Target, bacterial peptidyl-tRNA hydrolase: MKQVIVIRRDLKMRRGKEIAQGAHASMAALLQGATFEADGSVRVAVDPEARAWLQGAFTKIAVKVNSEEELLAVRDRAVAAGIPHALIQDAGRTEFHGVPTYTALAVGPASTERIDPVTGDLSLY

Starting nanobody (VHH): QVQLVESGGGSVQAGGSLRLSCAASGYPIEYLTVAWFRQAPGKGDERVAVIEGKDGSTNYADSVKGRFTISQDNAKNTVYLQMNSLKPEDTALYYCASGLQFFGVVALYNWGQGTQVTVSS

In silico complex, binder last:
Amino acid sequence: MKQVIVIRRDLKMRRGKEIAQGAHASMAALLQGATFEADGSVRVAVDPEARAWLQGAFTKIAVKVNSEEELLAVRDRAVAAGIPHALIQDAGRTEFHGVPTYTALAVGPASTERIDPVTGDLSLY
Amino acid sequence: QVQLVESGGGSVQAGGSLRLSCAASGYPIEYLTVAWFRQAPGKGDERVAVIEGKDGSTNYADSVKGRFTISQDNAKNTVYLQMNSLKPEDTALYYCASGLQFFGVVALYNWGQGTQVTVSS
């Protein structure tokens, strides 16, 4: 089981911002469908692959793309494969000239066999 | 799982109006952030309008501000985009997406197939 974090390297984000975008993607992908309970707890329903990932090595792989088009092509492959994902759009207010900008994508968590067709040909970051 | 289906696209003369619908199923829209995007040939993806389901707050791209209005109907679990004073440059595939808003960031999870809007001069 693994989660792949896809980063827009072409945006040349400062290291701290780039790390934060990857963290947004990883967290958001797991928090999809989270329920915020009145008692202050957060309940997250997970499928069997996400459960195995949480209970295993918790593996995350960072890869890069060099354009919005490439990032969205990976998102389209995740959608077609039925794989959980989270696409991060930064508001762009402090960077990107006020333009909302896609910065990162998390694919999975899911089995390596299911993820590799989506991200397996991307370069490691 | 949230599913999104757009409708209401079509052809219209410049200066006309159209109302797009984004019908959601599988989760109540009052707990989601919903955005309309458009994709014109040879151009990147543009986020046109956003509505926060929790409080109804909205945000618009400068290119459509004052002409387009995003709204929600929780009883029908549907988000609308009212498009007035349409221009040929508004011609695009319009699609909705849903997710969660965090401060300064939107995480998007679900995508509609899109509905074509064509504005002739």

Residues are numbered sequentially along each chain, without an antibody scheme. The site comprised a target strand running from His85 to Asp90, the loop after it, and a helix bearing His24, Ala28, Leu31 and Gln32. In the nanobody's CDR3, Gly104, Val106 and Leu108 formed backbone hydrogen bonds along this strand and loop, while Val105 and Tyr109 reached the helix. From the framework, Asp45, Arg47 and Trp111 hydrogen-bonded to target Tyr102, Gln89 and His85, respectively.

All structures and binding effects described here came from a predictive model, not from experiments. Each trial was compared with the parent, the best design up to that point.

## Trial 1: V106L

Binder Val106 paired its backbone with that of target Gln89. Substitution with leucine was predicted to boost binding, and the variant became the parent. Leu106 kept the same pairing and added no contact, so the contacts did not explain the gain.

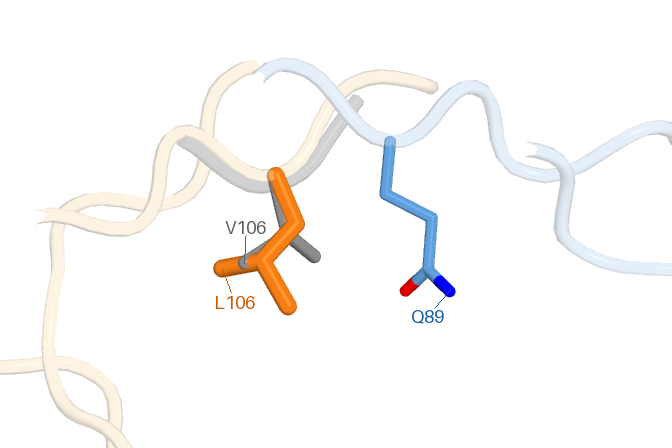
V106L beside target Gln89, with the old side chain in gray, the new one in orange and target residues in blue. Throughout, dashed lines are the polar contacts of just the one model drawn; the text follows the consensus of the predictions, so the two can differ.

## Trial 2: G104W

Gly104 in CDR3 was hydrogen-bonded, backbone to backbone, to target Ala91. Predicted binding was essentially unchanged with tryptophan, and the parent stayed. Trp104 preserved the bond and lay against target Arg93, while binder Phe102 settled onto target Leu31. The position apparently had room for bulk but gained little from it.

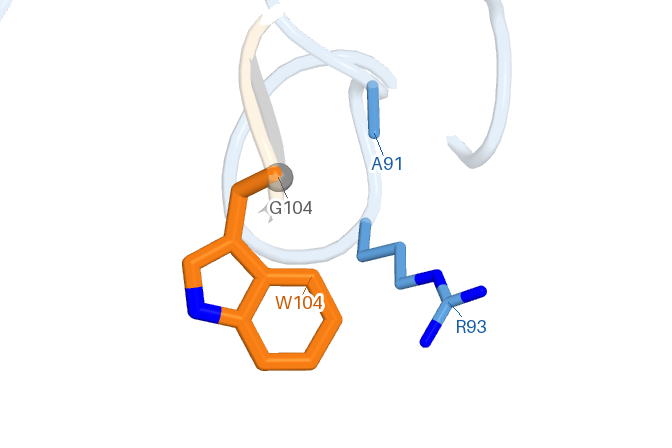
G104W with target Ala91 and Arg93.

## Trial 3: A107Q

Binder Ala107 only grazed target Ala28, Leu87 and Ile88. The calculation strongly disfavored glutamine here. Gln107 pressed against Ala28 and Ile88, but binder Val105 lost its contact with Ile88, and binder Tyr109 lost its hydrogen bond to the Ala28 backbone. The longer, polar side chain probably crowded a tight, nonpolar space between helix and strand.

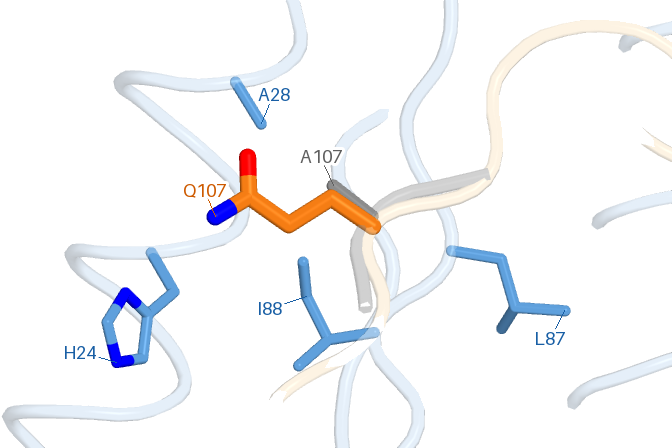
A107Q among target His24, Ala28, Leu87 and Ile88.

## Trial 4: A107E

The same lightly contacting alanine was changed to glutamate. Predicted binding was greatly reduced, and the model could not place the nanobody reliably. Glutamate resembles glutamine in size, so crowding was again plausible, with the added cost of burying a charge.

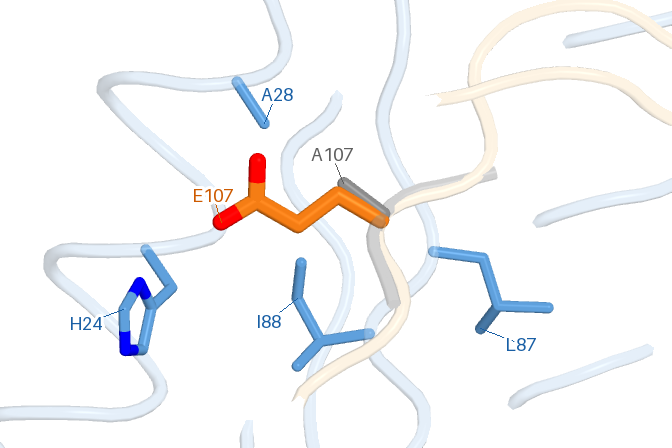
A107E with target His24, Ala28, Leu87 and Ile88.

## Trial 5: L108Y

Binder Leu108 paired with the backbone of target Leu87. Tyrosine was predicted to diminish binding sharply. Tyr108 kept the pairing, hydrogen-bonded to target Gln89 and packed against both Gln89 and target Tyr102. However, binder Asp45 lost its bond to that tyrosine, and binder Arg47 no longer packed against Gln89. The ring seemed to compete with the framework for the same partners.

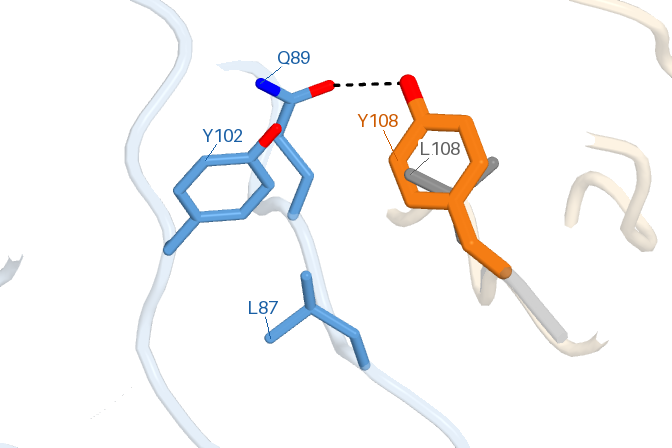
L108Y near target Leu87, Gln89 and Tyr102.

## Trial 6: G104W/L108W/Y109K

Binder Gly104 and Leu108 made backbone bonds to target Ala91 and Leu87. Binder Tyr109 rested on target Ala28, Gln32 and Ala86 and hydrogen-bonded to Ala28 and His85. The combination was disfavored by the calculation.

The backbone pairings survived, and Trp108 added a bond to target Gln89. Lys109 bonded to the backbones of target Ala28 and Ala29 but no longer packed on Ala28. Binder Tyr27 and Asn110 gained contacts with target Gly33 and Gln32, respectively. Since G104W alone had been neutral, the cost probably involved position 108, 109 or both.

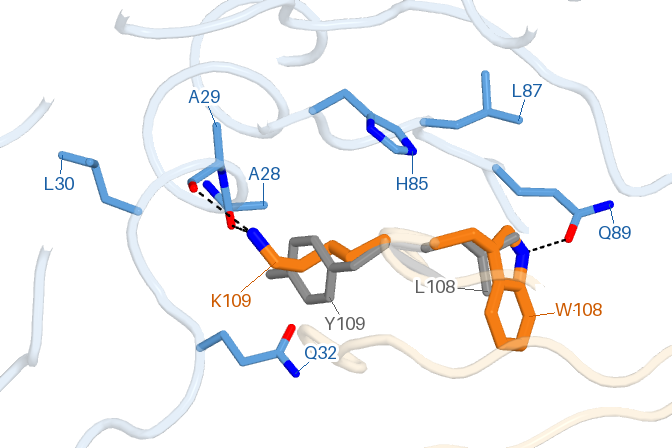
Y109K and L108W with target Ala28, Ala29, Leu30, Gln32, His85, Leu87 and Gln89.

## Trial 7: Y27H

In the parent, CDR1 Tyr27 hydrogen-bonded to the backbone of target Ala34. Histidine left predicted binding about the same and was not kept. His27 made no consistent contact, suggesting that this peripheral bond contributed little.

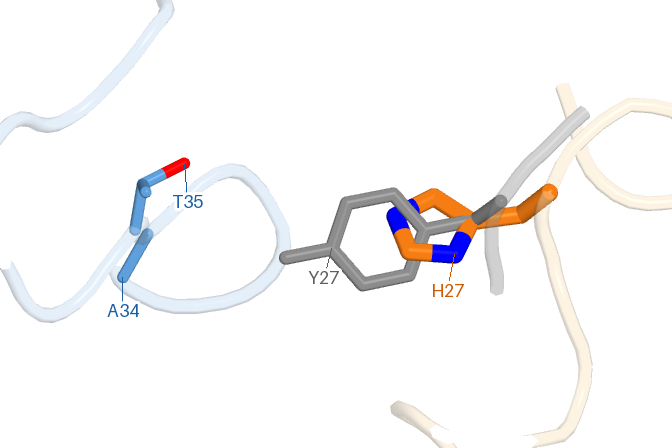
Y27H near target Ala34 and Thr35.

## Trial 8: F102V/G104L/Y109F

Binder Phe102 brushed target Leu31, Gly104 bonded to target Ala91, and Tyr109 bridged the helix and strand. Together, the substitutions were predicted to diminish binding. Val102 had no stable contact, whereas Leu104 kept its backbone bond and packed against target Ala91 and Arg93. Phe109 retained the ring's packing but lost the hydrogen bonds to target Ala28 and His85. The losses at 102 or 109 may have been responsible, though neither substitution was tested alone.

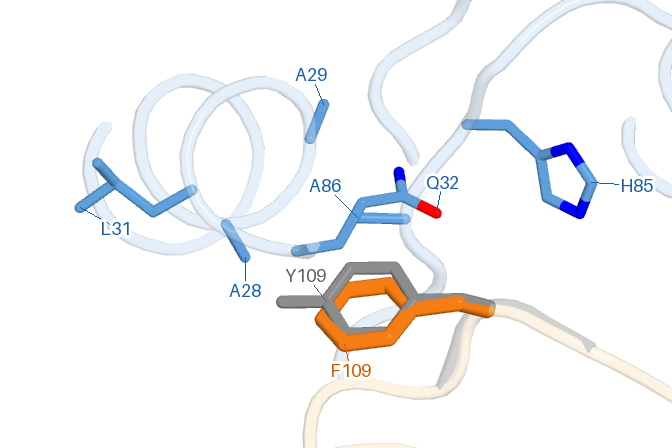
Y109F with target Ala28, Ala29, Leu31, Gln32, His85 and Ala86.

## Trial 9: F102W

Binder Phe102, with its marginal contact to target Leu31, was changed to tryptophan. Predicted binding was improved, and this design became the parent. Trp102 packed against target Ala28, although binder Val105 lost contact with target Ile88. The larger ring probably reached a nonpolar part of the helix that phenylalanine had left uncovered.

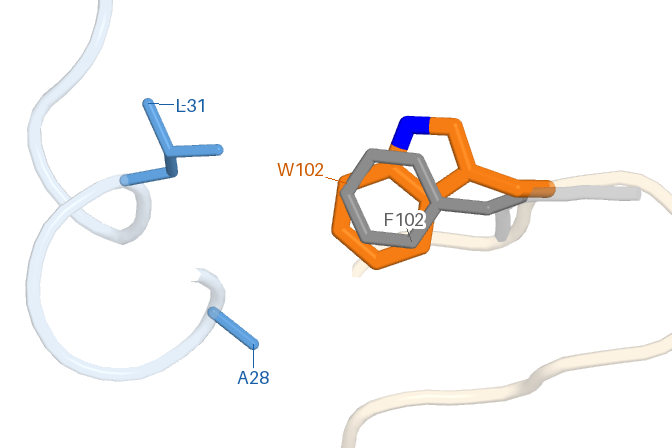
F102W beside target Ala28 and Leu31.

## Trial 10: G104Y/L106A/L108G

These binder positions supplied the backbone bonds to target Ala91, Gln89 and Leu87, respectively. The calculation heavily disfavored the variant and gave it no dependable binding mode. Removing both leucine side chains and introducing a flexible glycine may have destabilized the paired strand, but the individual effects were not separated.

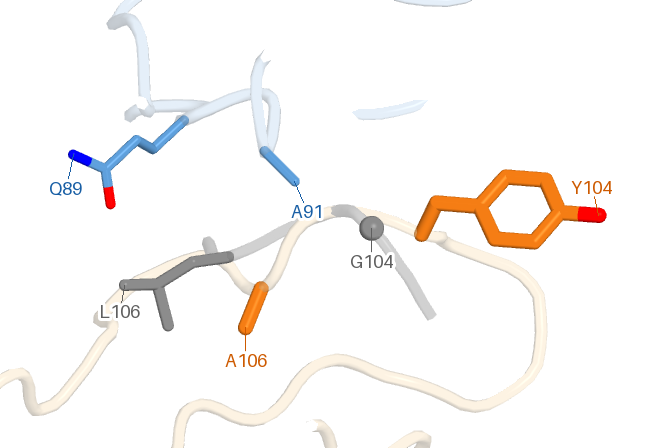
G104Y and L106A with target Gln89 and Ala91.

## Trial 11: L106P

Binder Leu106 sat midway along the paired strand, bonded to the backbone of target Gln89. With proline, predicted binding was severely reduced and the placement became uncertain. Proline lacks an amide hydrogen and restricts the backbone, both of which likely interfered with pairing.

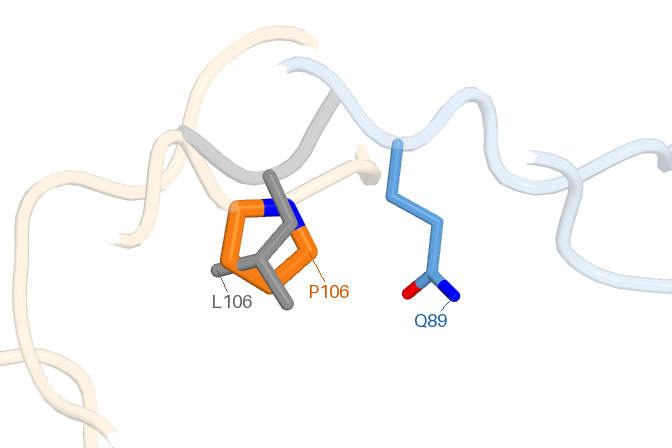
L106P laid onto the parent's pose, beside target Gln89.

## Trial 12: L108H

Binder Leu108, the backbone partner of target Leu87, was changed to histidine. This was predicted to diminish binding greatly, and no reliable complex emerged. Together with the tyrosine and tryptophan variants, the result suggested that rings with polar groups suited this position less well than leucine.

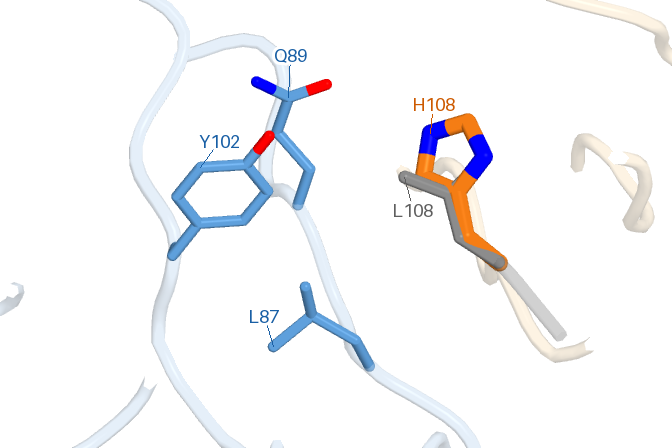
L108H with target Leu87, Gln89 and Tyr102.

## Trial 13: E52N

Glu52 in CDR2 had no consistent contact with the target. The calculation was indifferent to asparagine, so the parent was retained. Asn52 also stayed clear of the target, which probably explained why removing the charge mattered so little.

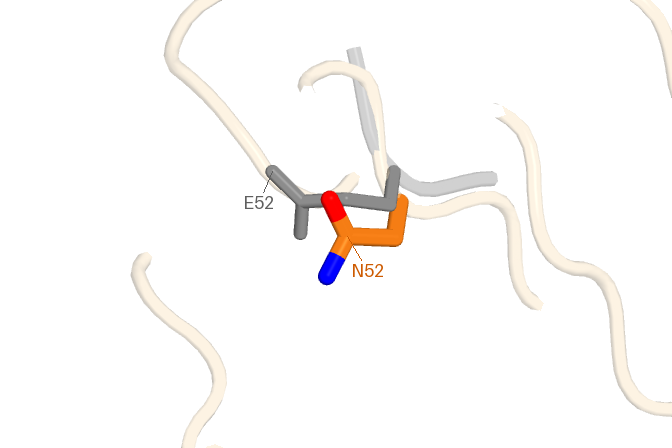
E52N, with no target residue close enough to be drawn.

## Trial 14: F103G/V105I/Y109S

Binder Phe103 had no stable target contact, and Val105 packed against target His24. Tyr109 lay on target Ala28, Gln32 and Ala86, with hydrogen bonds to Ala28 and His85. This set was favored by the calculation and became the parent.

Gly103 remained out of contact, while Ile105 reached target Ile88 and Asp90 as well as His24. Ser109 gave up Ala28 and Ala86, but hydrogen-bonded to Gln32 and, through both side chain and backbone, to His85. Elsewhere, binder Leu100 packed against target Leu31, binder Tyr27 engaged target Gly33 and Ala34, and binder Asp45 lost its packing on target Tyr102. Fuller packing at 105 and compact hydrogen bonding at 109 were plausible contributors, but no substitution could be credited alone.

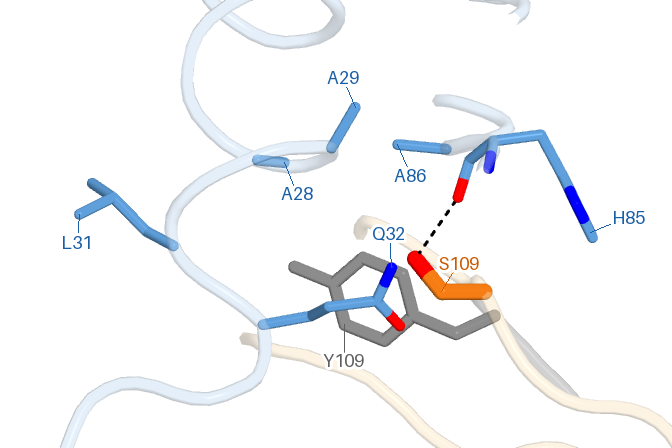
Y109S with target Ala28, Ala29, Leu31, Gln32, His85 and Ala86.

## Trial 15: G104D

Binder Gly104 still made its backbone bond to target Ala91. Aspartate produced no appreciable change in predicted binding and was not adopted. Asp104 kept the bond, packed against Ala91 and target Arg93, and formed a salt bridge with the arginine. At a probably exposed edge, the cost of shedding water may have offset the attraction.

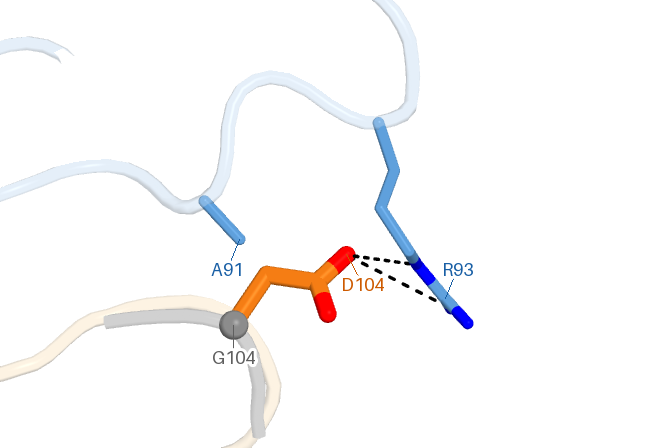
G104D with target Ala91 and Arg93.

## Trial 16: L100P

Leu100 in CDR3 packed against target Leu31 and Gln32. Proline was strongly disfavored by the calculation, which found no trustworthy placement for the variant. It probably removed helix packing and distorted the base of the loop.

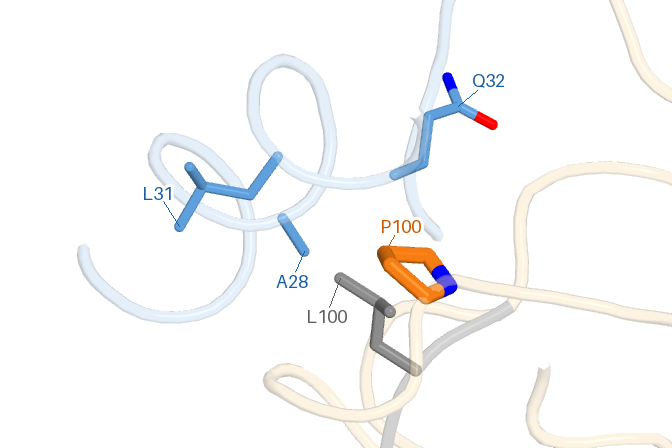
L100P laid onto the parent's pose, near target Ala28, Leu31 and Gln32.

## The best design and the target's preferences

The best design came from trial 14 and carried F102W/F103G/V105I/V106L/Y109S. Its interface was modelled with confidence, and its predicted binding was greatly improved over the start.

Sequence: QVQLVESGGGSVQAGGSLRLSCAASGYPIEYLTVAWFRQAPGKGDERVAVIEGKDGSTNYADSVKGRFTISQDNAKNTVYLQMNSLKPEDTALYYCASGLQWGGILALSNWGQGTQVTVSS

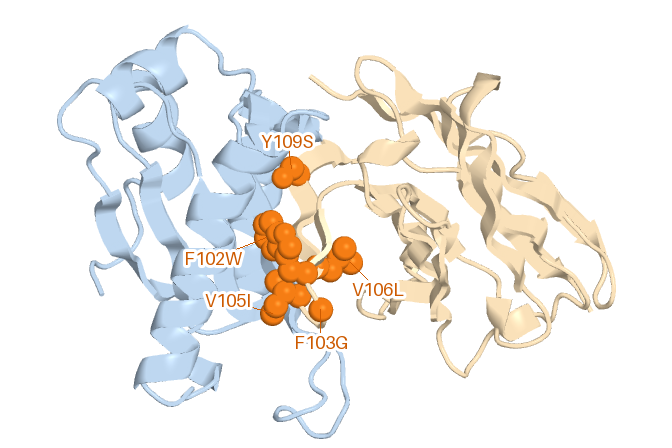
The whole final complex, with the target in pale blue, the binder in pale orange and side chains that differ from the start as orange spheres.

The predictions favored a CDR3 that extended the target's strand, pairing binder positions 104, 106 and 108 with target Ala91, Gln89 and Leu87. Leucine was preferred at 106 and 108, and a small alanine at 107. Against the helix, they favored hydrophobic side chains: Leu100 on target Leu31 and Gln32, and Trp102 on target Ala28. As part of one combined change, they also favored Ile105 between target His24 and Ile88, and a small, polar Ser109 bonding to target Gln32 and His85. Framework Asp45, Arg47 and Trp111 completed the interface at target Tyr102, Gln89 and His85, with Trp111 also packing on target Arg75 and Leu87.

The calculations argued against proline at binder positions 100 or 106, long polar or charged side chains at 107, and polar rings at 108. The single substitutions at 27, 52 and 104 made little predicted difference, even when they added a salt bridge. New contacts alone were therefore a poor guide, particularly when they displaced existing ones.